# Nanobody substitutions at a strand and loop site on NirD

A tyrosine on a strand of NirD, the small subunit of nitrite reductase from Gammaproteobacteria, offered a binder both a ring to lean against and a hydroxyl to hydrogen bond with. Beside it lay a patch of aliphatic side chains and a loop with accessible backbone.

Target sequence: MKARTRWDAVCSVADLVPDSGIAVWTEDGPVAVFYLPDRLPALFAISHTDPFSGSNVLARGITGDLKGEPVVASPLYKQHFSLRSGQCLEDETVQVKVYPVLLDDDQIRLEIPVAQAAVAA

Starting nanobody (VHH): QVQLVESGGGVVQPGRSLRLSCAASGFTSNSGYMGWYRQAPGKQRELVAYIDLLTGYTRYADSVKGRFTISRDNSKNTMYLQMNSLKPEDTAVYYCARIDLSGEEPDYWGQGTQVTVSS

Modelled complex:
């Protein structure tokens, strides 16, 4: 388990934007980090890539609450993704990747998968 | 050393008010939340209210909305809970707590102050 992930510092608390996301780059690709000050926990991280368009846009989506679930609406096609599970609310077959987040000494860290040897096709 | 020290608890009649204070010291970061939790006898500790230290956003448990107000004095590093229209079901030990932005549960607790609402 430990050998399959690591915790990378991706930004500081000072980079966070309340009620919004920011984009950070990781070895696993671009990630959107959201700061929702009226929630516990306040920090969420999902893939920045909109699975319907392939564009890296989700950090720029509008955040909200649907029946208690923290969500972001894609700025392109308006699908909503749960910030907790990554589940698309409009299409149960679609999910974006979710990254564990922690705050350590004013640094935001994400748990990033370690690349594994790919099986050549 | 990080410390959270509560004060202001006591015994009051229903309908009256109390103001709790929490003095915080030893913190090097101004991010996260400060909050109040309470624990009635035989019950689990529950969140009452919290305030985000960066934005000032507040949130309340449904059972206290409209009656309790959380606030903060930045110059004194002190958090307050104004408790109005107190009811017997508000009787509990009240704890000051600190929660980091990534956490769902406090990483620092005060020792608690007793609030008793009875006729």
């Amino acid at each position: 388990m430990k050998a399959r992930t690591r915790w990378d510092a991706v930004c500081s608390v000072a980079d966070l934007v309340p009620d919004s996301g920011i984009a950070v780059w990781t070895e696993d690709g671009p990630v959107a980090v959201f700061y929702l000050p009226d929630r516990l926990p306040a920090l969420f991280a999902i893939s920045h890539t909109d699975p319907f368009s392939g564009s890296n846009v989700l950090a720029r989506g509008i955040t909200g609450d649907l029946k208690g679930e923290p969500v972001v609406a894609s700025p392109l096609y308006k699908q909503h993704f749960s910030l907790r599970s990554g589940q698309c609310l409009e299409d149960e077959t679609v999910q974006v990747k979710v990254y564990p987040v922690l705050l350590d000494d004013d640094q935001i860290r994400l748990e990033i998968p370690v690349a594994q040897a790919a099986v050549a096709a | 050393q990080v410390q959270l020290v509560e004060s202001g608890g006591g015994v009051v009649q229903p309908g009256r008010s109390l103001r709790l204070s929490c003095a915080a010291s030893g913190f090097t970061s101004n991010s996260g939340y400060m909050g109040w939790y309470r624990q009635a006898p035989g019950k689990q500790r529950e969140l009452v209210a919290y305030i985000d230290l960066l934005t000032g956003y507040t949130r309340y448990a449904d059972s206290v909305k409209g009656r309790f107000t959380i606030s903060r004095d930045n110059s004194k590093n002190t958090m307050y809970l104004q408790m109005n229209s107190l009811k017997p079901e508000d009787t509990a030990v009240y704890y000051c707590a600190r929660i980091d932005l990534s956490g769902e549960e406090p990483d620092y607790w005060g020792q608690g102050t007793q609030v008793t609402v009875s006729s």

All structures and binding outcomes here were computed by prediction, and none was measured. Numbering runs sequentially along each chain, without an antibody scheme.

At the start, the binder's CDR2 met target Tyr35 and, with CDR1, the loop from Pro37 to Ala42, while CDR3 reached toward target Leu43 and Leu103. Each candidate was made from the incumbent, the best design so far, and compared with it.

## T55F

Binder Thr55, in CDR2, rested against target Pro18 and Pro37. With phenylalanine there, the predicted effect was strongly negative. No reliable pose emerged, but a ring was probably too bulky for the space beside the prolines.

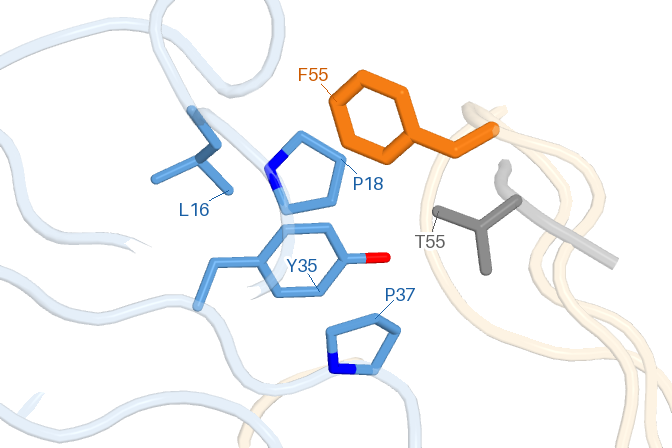
T55F with target Leu16, Pro18, Tyr35 and Pro37, showing the old side chain in gray, the new in orange and target residues in blue. These views use one predicted model apiece and draw its polar contacts as dashes; the description keeps to bonds found in a majority of the models.

## S29Y and T55I

This candidate altered CDR1 Ser29, which hydrogen bonded to target Asp106, together with Thr55 beside the prolines. The modelled interaction became much weaker, and the binder could not be placed with confidence. Both substitutions added bulk, and either could have been responsible.

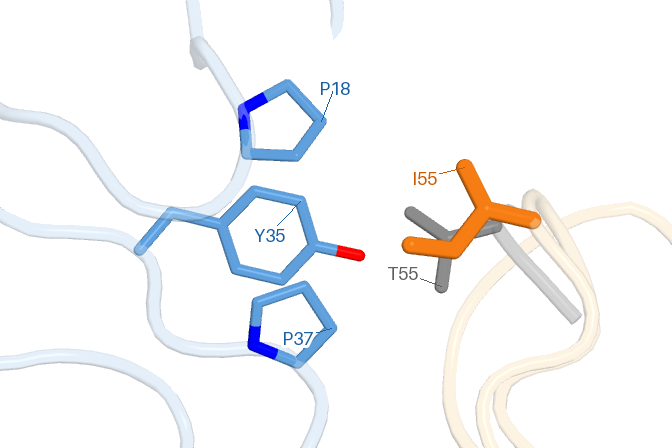
T55I laid onto the earlier design's pose, with target Pro18, Tyr35 and Pro37.

## D52N and E104W

CDR2 Asp52 hydrogen bonded to target Tyr35 and touched Pro37, while CDR3 Glu104 lay against target Pro41. Replacing both was computed to be highly unfavorable and left the pose uncertain. Asparagine may have accepted the tyrosine's hydrogen bond less well, though the large tryptophan could equally have been at fault.

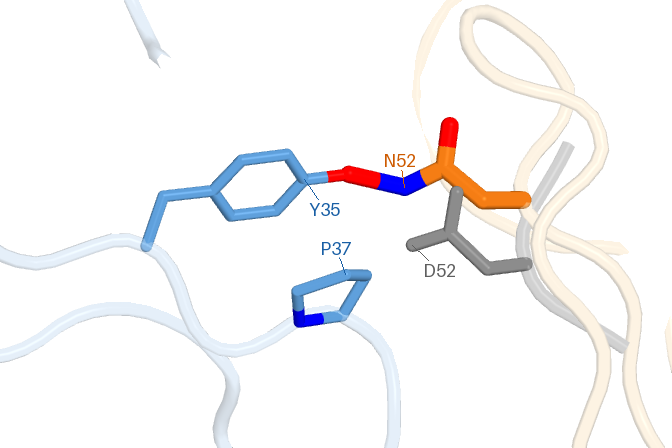
D52N beside target Tyr35 and Pro37.

## D52S and R59I

Here Asp52, the binder's partner for target Tyr35, changed along with CDR2 Arg59, which bonded to the backbone of target Asp38. The candidate was expected to be a weaker binder. There was no dependable pose to inspect, although serine has less reach than aspartate and an isoleucine side chain cannot hydrogen bond.

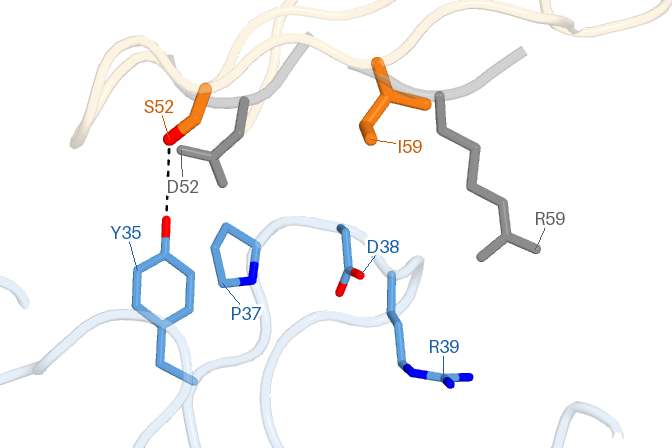
R59I and D52S with target Tyr35, Pro37, Asp38 and Arg39.

## T55L

Leucine took the place of binder Thr55 against target Pro18 and Pro37. The predicted effect was sharply negative, so the starting design remained the incumbent. The complex was again poorly defined, but this single substitution suggested that even a nonaromatic side chain could be too large here.

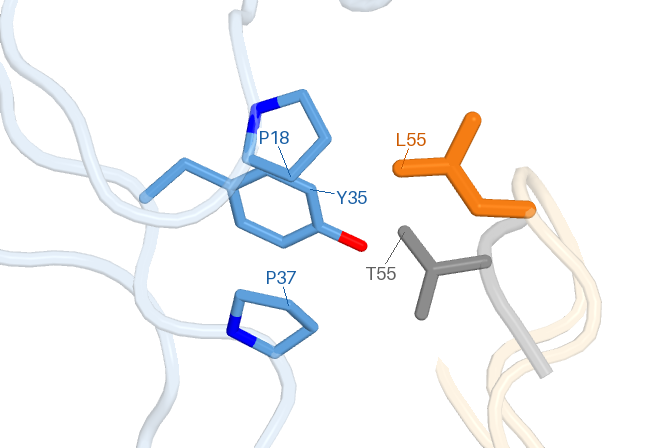
T55L near target Pro18, Tyr35 and Pro37.

## S31A and Y57S

CDR1 Ser31 touched target Val13, and CDR2 Tyr57 hydrogen bonded to target Asp19 while lying against it, Pro37 and Asp38. With both replaced, the modelled interaction grew stronger, and this candidate became the incumbent.

Ala31 kept the valine contact, whereas Ser57 only grazed target Pro37 and Asp38. A methyl group may have suited valine better than a hydroxyl did, or removing the ring may have let CDR2 settle. Neither substitution was tested alone, but the tyrosine's contacts were evidently dispensable in this pairing.

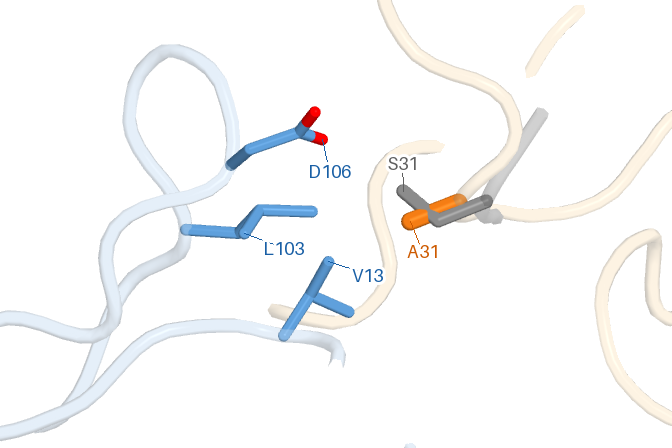
S31A with target Val13, Leu103 and Asp106.

## D52M

Binder Asp52, bonded to target Tyr35 and touching Pro37, was next exchanged for methionine. This was computed to be very unfavorable, with no trustworthy pose. Methionine is longer and a poor hydrogen bond acceptor, so the result pointed to a need for a compact acceptor beside the tyrosine's hydroxyl.

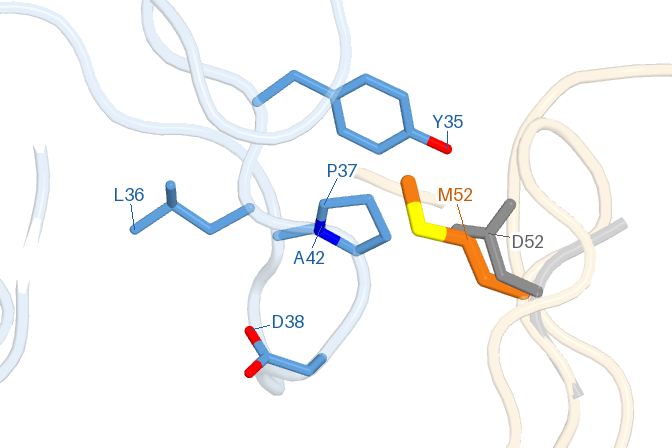
D52M laid onto the earlier design's pose, with target Tyr35, Leu36, Pro37, Asp38 and Ala42.

## D100S

CDR3 Asp100 made only glancing contact with target Leu103. The candidate carrying serine there was expected to be a much stronger binder, and the substitution was carried forward.

Ser100 scarcely reached the leucine either, so its own contacts did not explain the gain. However, binder Ser102 recovered a hydrogen bond to the backbone of target Leu103, present at the start but absent from the preceding incumbent. Removing a charge near a hydrophobic surface may have helped CDR3 seat itself.

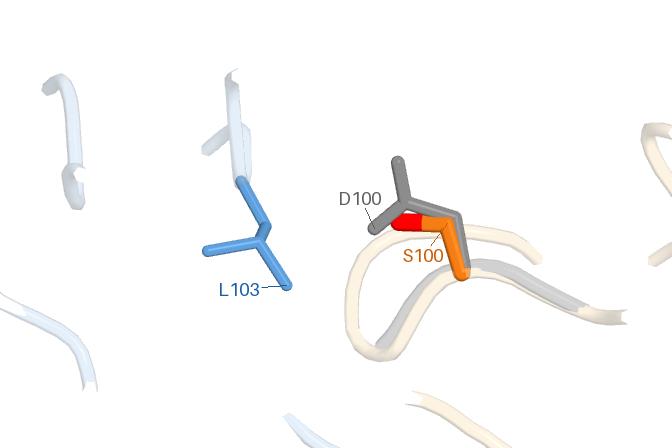
D100S next to target Leu103.

## Y50N

CDR2 Tyr50 bonded to the backbone of target Asp38 and leaned on Leu40. Asparagine made the modelled interaction weaker. It lost the hydrogen bond and merely brushed the leucine. Binder Asp52 and Thr55 also lost contact with target Pro37, as did binder Ile99 with Leu40, although binder Thr28 gained a hydrogen bond to target Asp105. The tyrosine's reach probably helped hold the whole target loop close.

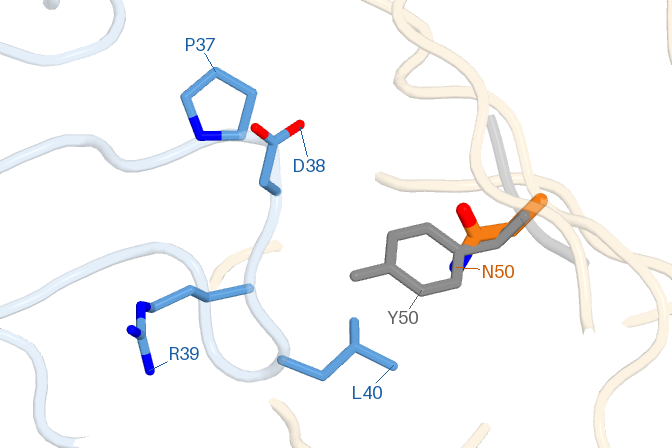
Y50N with target Pro37, Asp38, Arg39 and Leu40.

## D52K and L101A

CDR3 Leu101 nestled among target Tyr35, Ala42, Leu43 and Leu103, pairing its backbone with those of Ala42 and Leu43. It became alanine, while binder Asp52, the partner of target Tyr35, became lysine. The predicted effect was heavily negative, and no pose could be trusted. An emptied hydrophobic patch and a reversed charge were both plausible causes that this candidate could not separate.

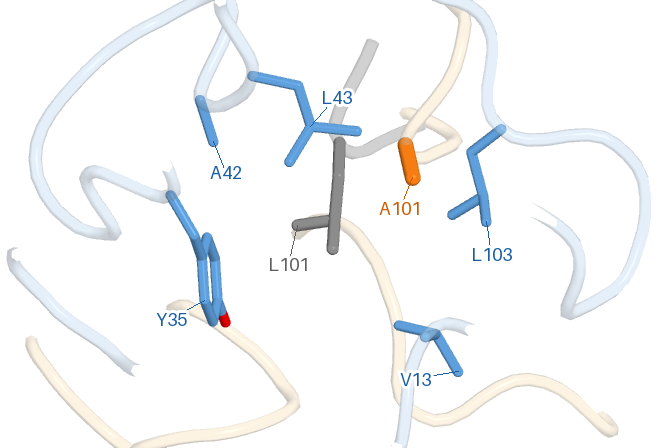
L101A laid onto the earlier design's pose, with target Val13, Tyr35, Ala42, Leu43 and Leu103.

## T28R and I99N

CDR1 Thr28 only skimmed target Asp105, and CDR3 Ile99 sat against target Leu40. Together, their substitutions were computed to be unfavorable. Arg28 formed a salt bridge with Asp105, but Asn99 hardly met the leucine. A peripheral charge pair may have been too little compensation for the lost hydrophobic contact.

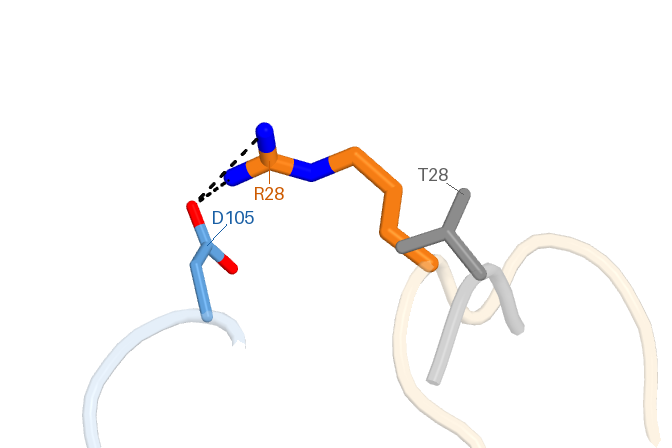
T28R beside target Asp105.

## Y33W

CDR1 Tyr33 hydrogen bonded to the backbone of target Pro37 and Arg39, and contacted Pro37, Leu40 and Ala42. With tryptophan, the candidate was expected to be a far weaker binder. The indole lay against target Pro37, Asp38 and Leu40, but the backbone hydrogen bonds were gone, suggesting that aromatic contact could not stand in for them.

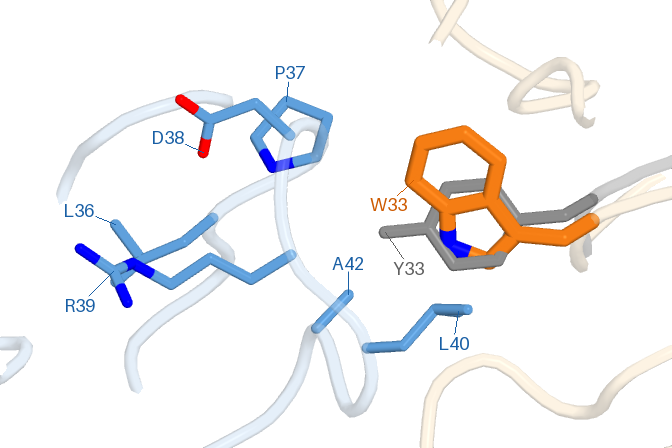
Y33W with target Leu36 through Leu40 and Ala42.

## T55V

In the incumbent, binder Thr55 touched target Pro18, Tyr35 and Pro37. Valine left the modelled interaction essentially unchanged, and threonine was retained. Val55 kept the proline contacts but not the tyrosine, and binder Thr28 picked up a hydrogen bond to target Asp105. Since valine has nearly the shape of threonine, size seemed to matter more here than the hydroxyl.

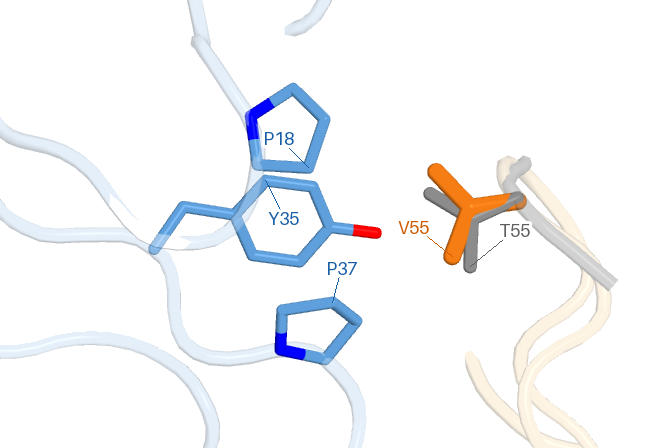
T55V near target Pro18, Tyr35 and Pro37.

## S29H

Histidine replaced binder Ser29, the hydrogen bond partner of target Asp106. The predicted effect was strongly negative. His29 instead touched target Asp105 and bonded to its backbone, and binder Thr28 also bonded to that aspartate. These new contacts apparently could not replace the fit of a small hydroxyl against Asp106.

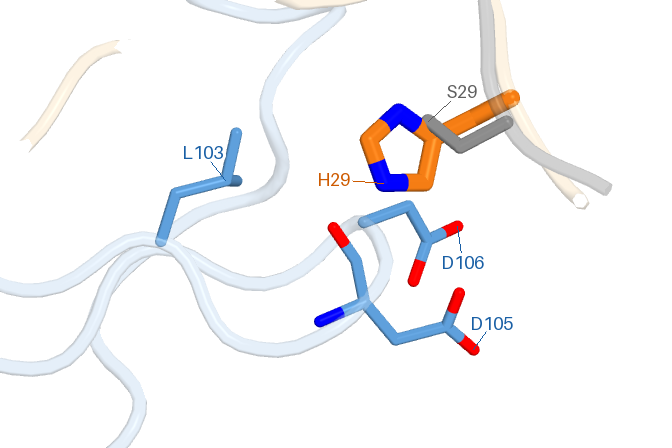
S29H with target Leu103, Asp105 and Asp106.

## Y33R

Binder Tyr33, bonded to the target backbone at Pro37 and Arg39 and resting on Pro37, Leu40 and Ala42, was changed to arginine. The substitution was computed to be favorable and joined the incumbent.

Arg33 kept the backbone hydrogen bonds without the ring's nonpolar contacts, and binder Tyr50 gained its own bonds to the backbone of target Pro37 and Arg39. A flexible chain ending in a guanidinium group is well suited to reaching carbonyls. Taken with Y33W, this suggested that hydrogen bonding mattered more here than aromaticity.

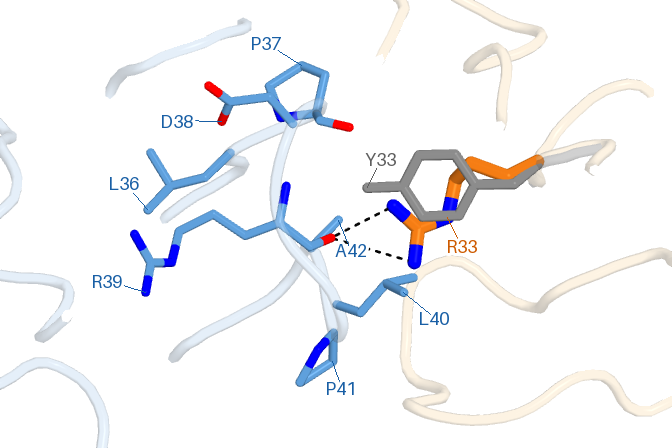
Y33R with target Leu36 through Ala42.

## S29D

Binder Ser29, still bonded to target Asp106, was exchanged for aspartate. The modelled interaction became far weaker, and the incumbent stood. No credible pose was available, but swapping a donor for a negative charge near target Asp105 and Asp106 probably introduced repulsion.

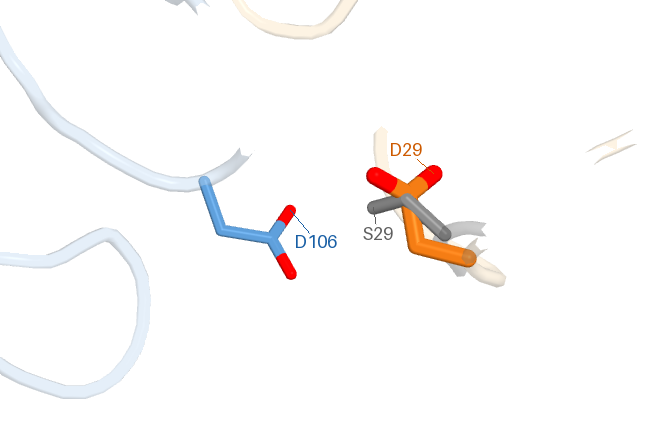
S29D laid onto the earlier design's pose, with target Asp106.

## The design with S31A, Y33R, Y57S and D100S

The best design overall carried these four substitutions. Its interface was confidently modelled, and it was expected to be a much stronger binder than the start.

Final sequence: QVQLVESGGGVVQPGRSLRLSCAASGFTSNAGRMGWYRQAPGKQRELVAYIDLLTGSTRYADSVKGRFTISRDNSKNTMYLQMNSLKPEDTAVYYCARISLSGEEPDYWGQGTQVTVSS

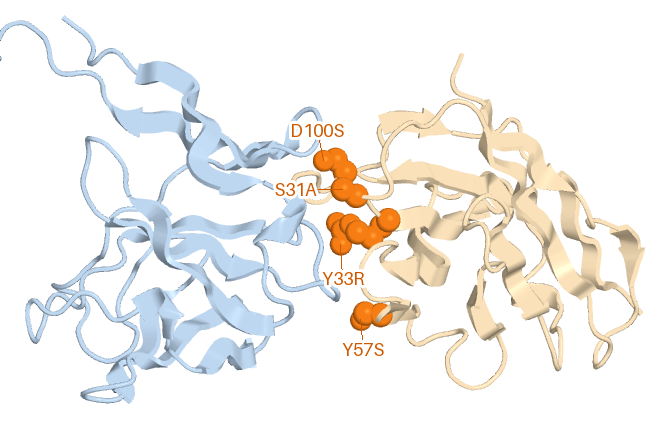
The whole final complex, with the target in pale blue, the binder in pale orange and side chains that differ from the start as orange spheres.

## What NirD wanted from a binder

The predictions favored long hydrogen bond donors facing the target backbone from Pro37 to Arg39, supplied by binder Arg33, Tyr50 and Arg59. Around target Tyr35, the preferred design kept binder Asp52 as an acceptor, Leu54 as a hydrophobic neighbor and a small branched residue at 55, where valine did about as well as threonine.

In CDR3, Leu101 filled the hydrophobic patch and paired with the target backbone, Ser102 bonded to the backbone of target Leu103, and Ile99 covered target Leu40, although none was varied alone. Serine was much preferred to aspartate at binder position 100, despite making little contact. In CDR1, the predictions favored a small donor at 29 facing target Asp106. Binder Ala31 and Ser57 were favored as a pair.

The substitutions to avoid, by these predictions, were bulk at binder position 55, bulk or negative charge at 29, tryptophan at 33, a short side chain at 50 and loss of the aspartate at 52. New contacts with target Asp105 appeared in several candidates, and none of those was expected to bind more strongly.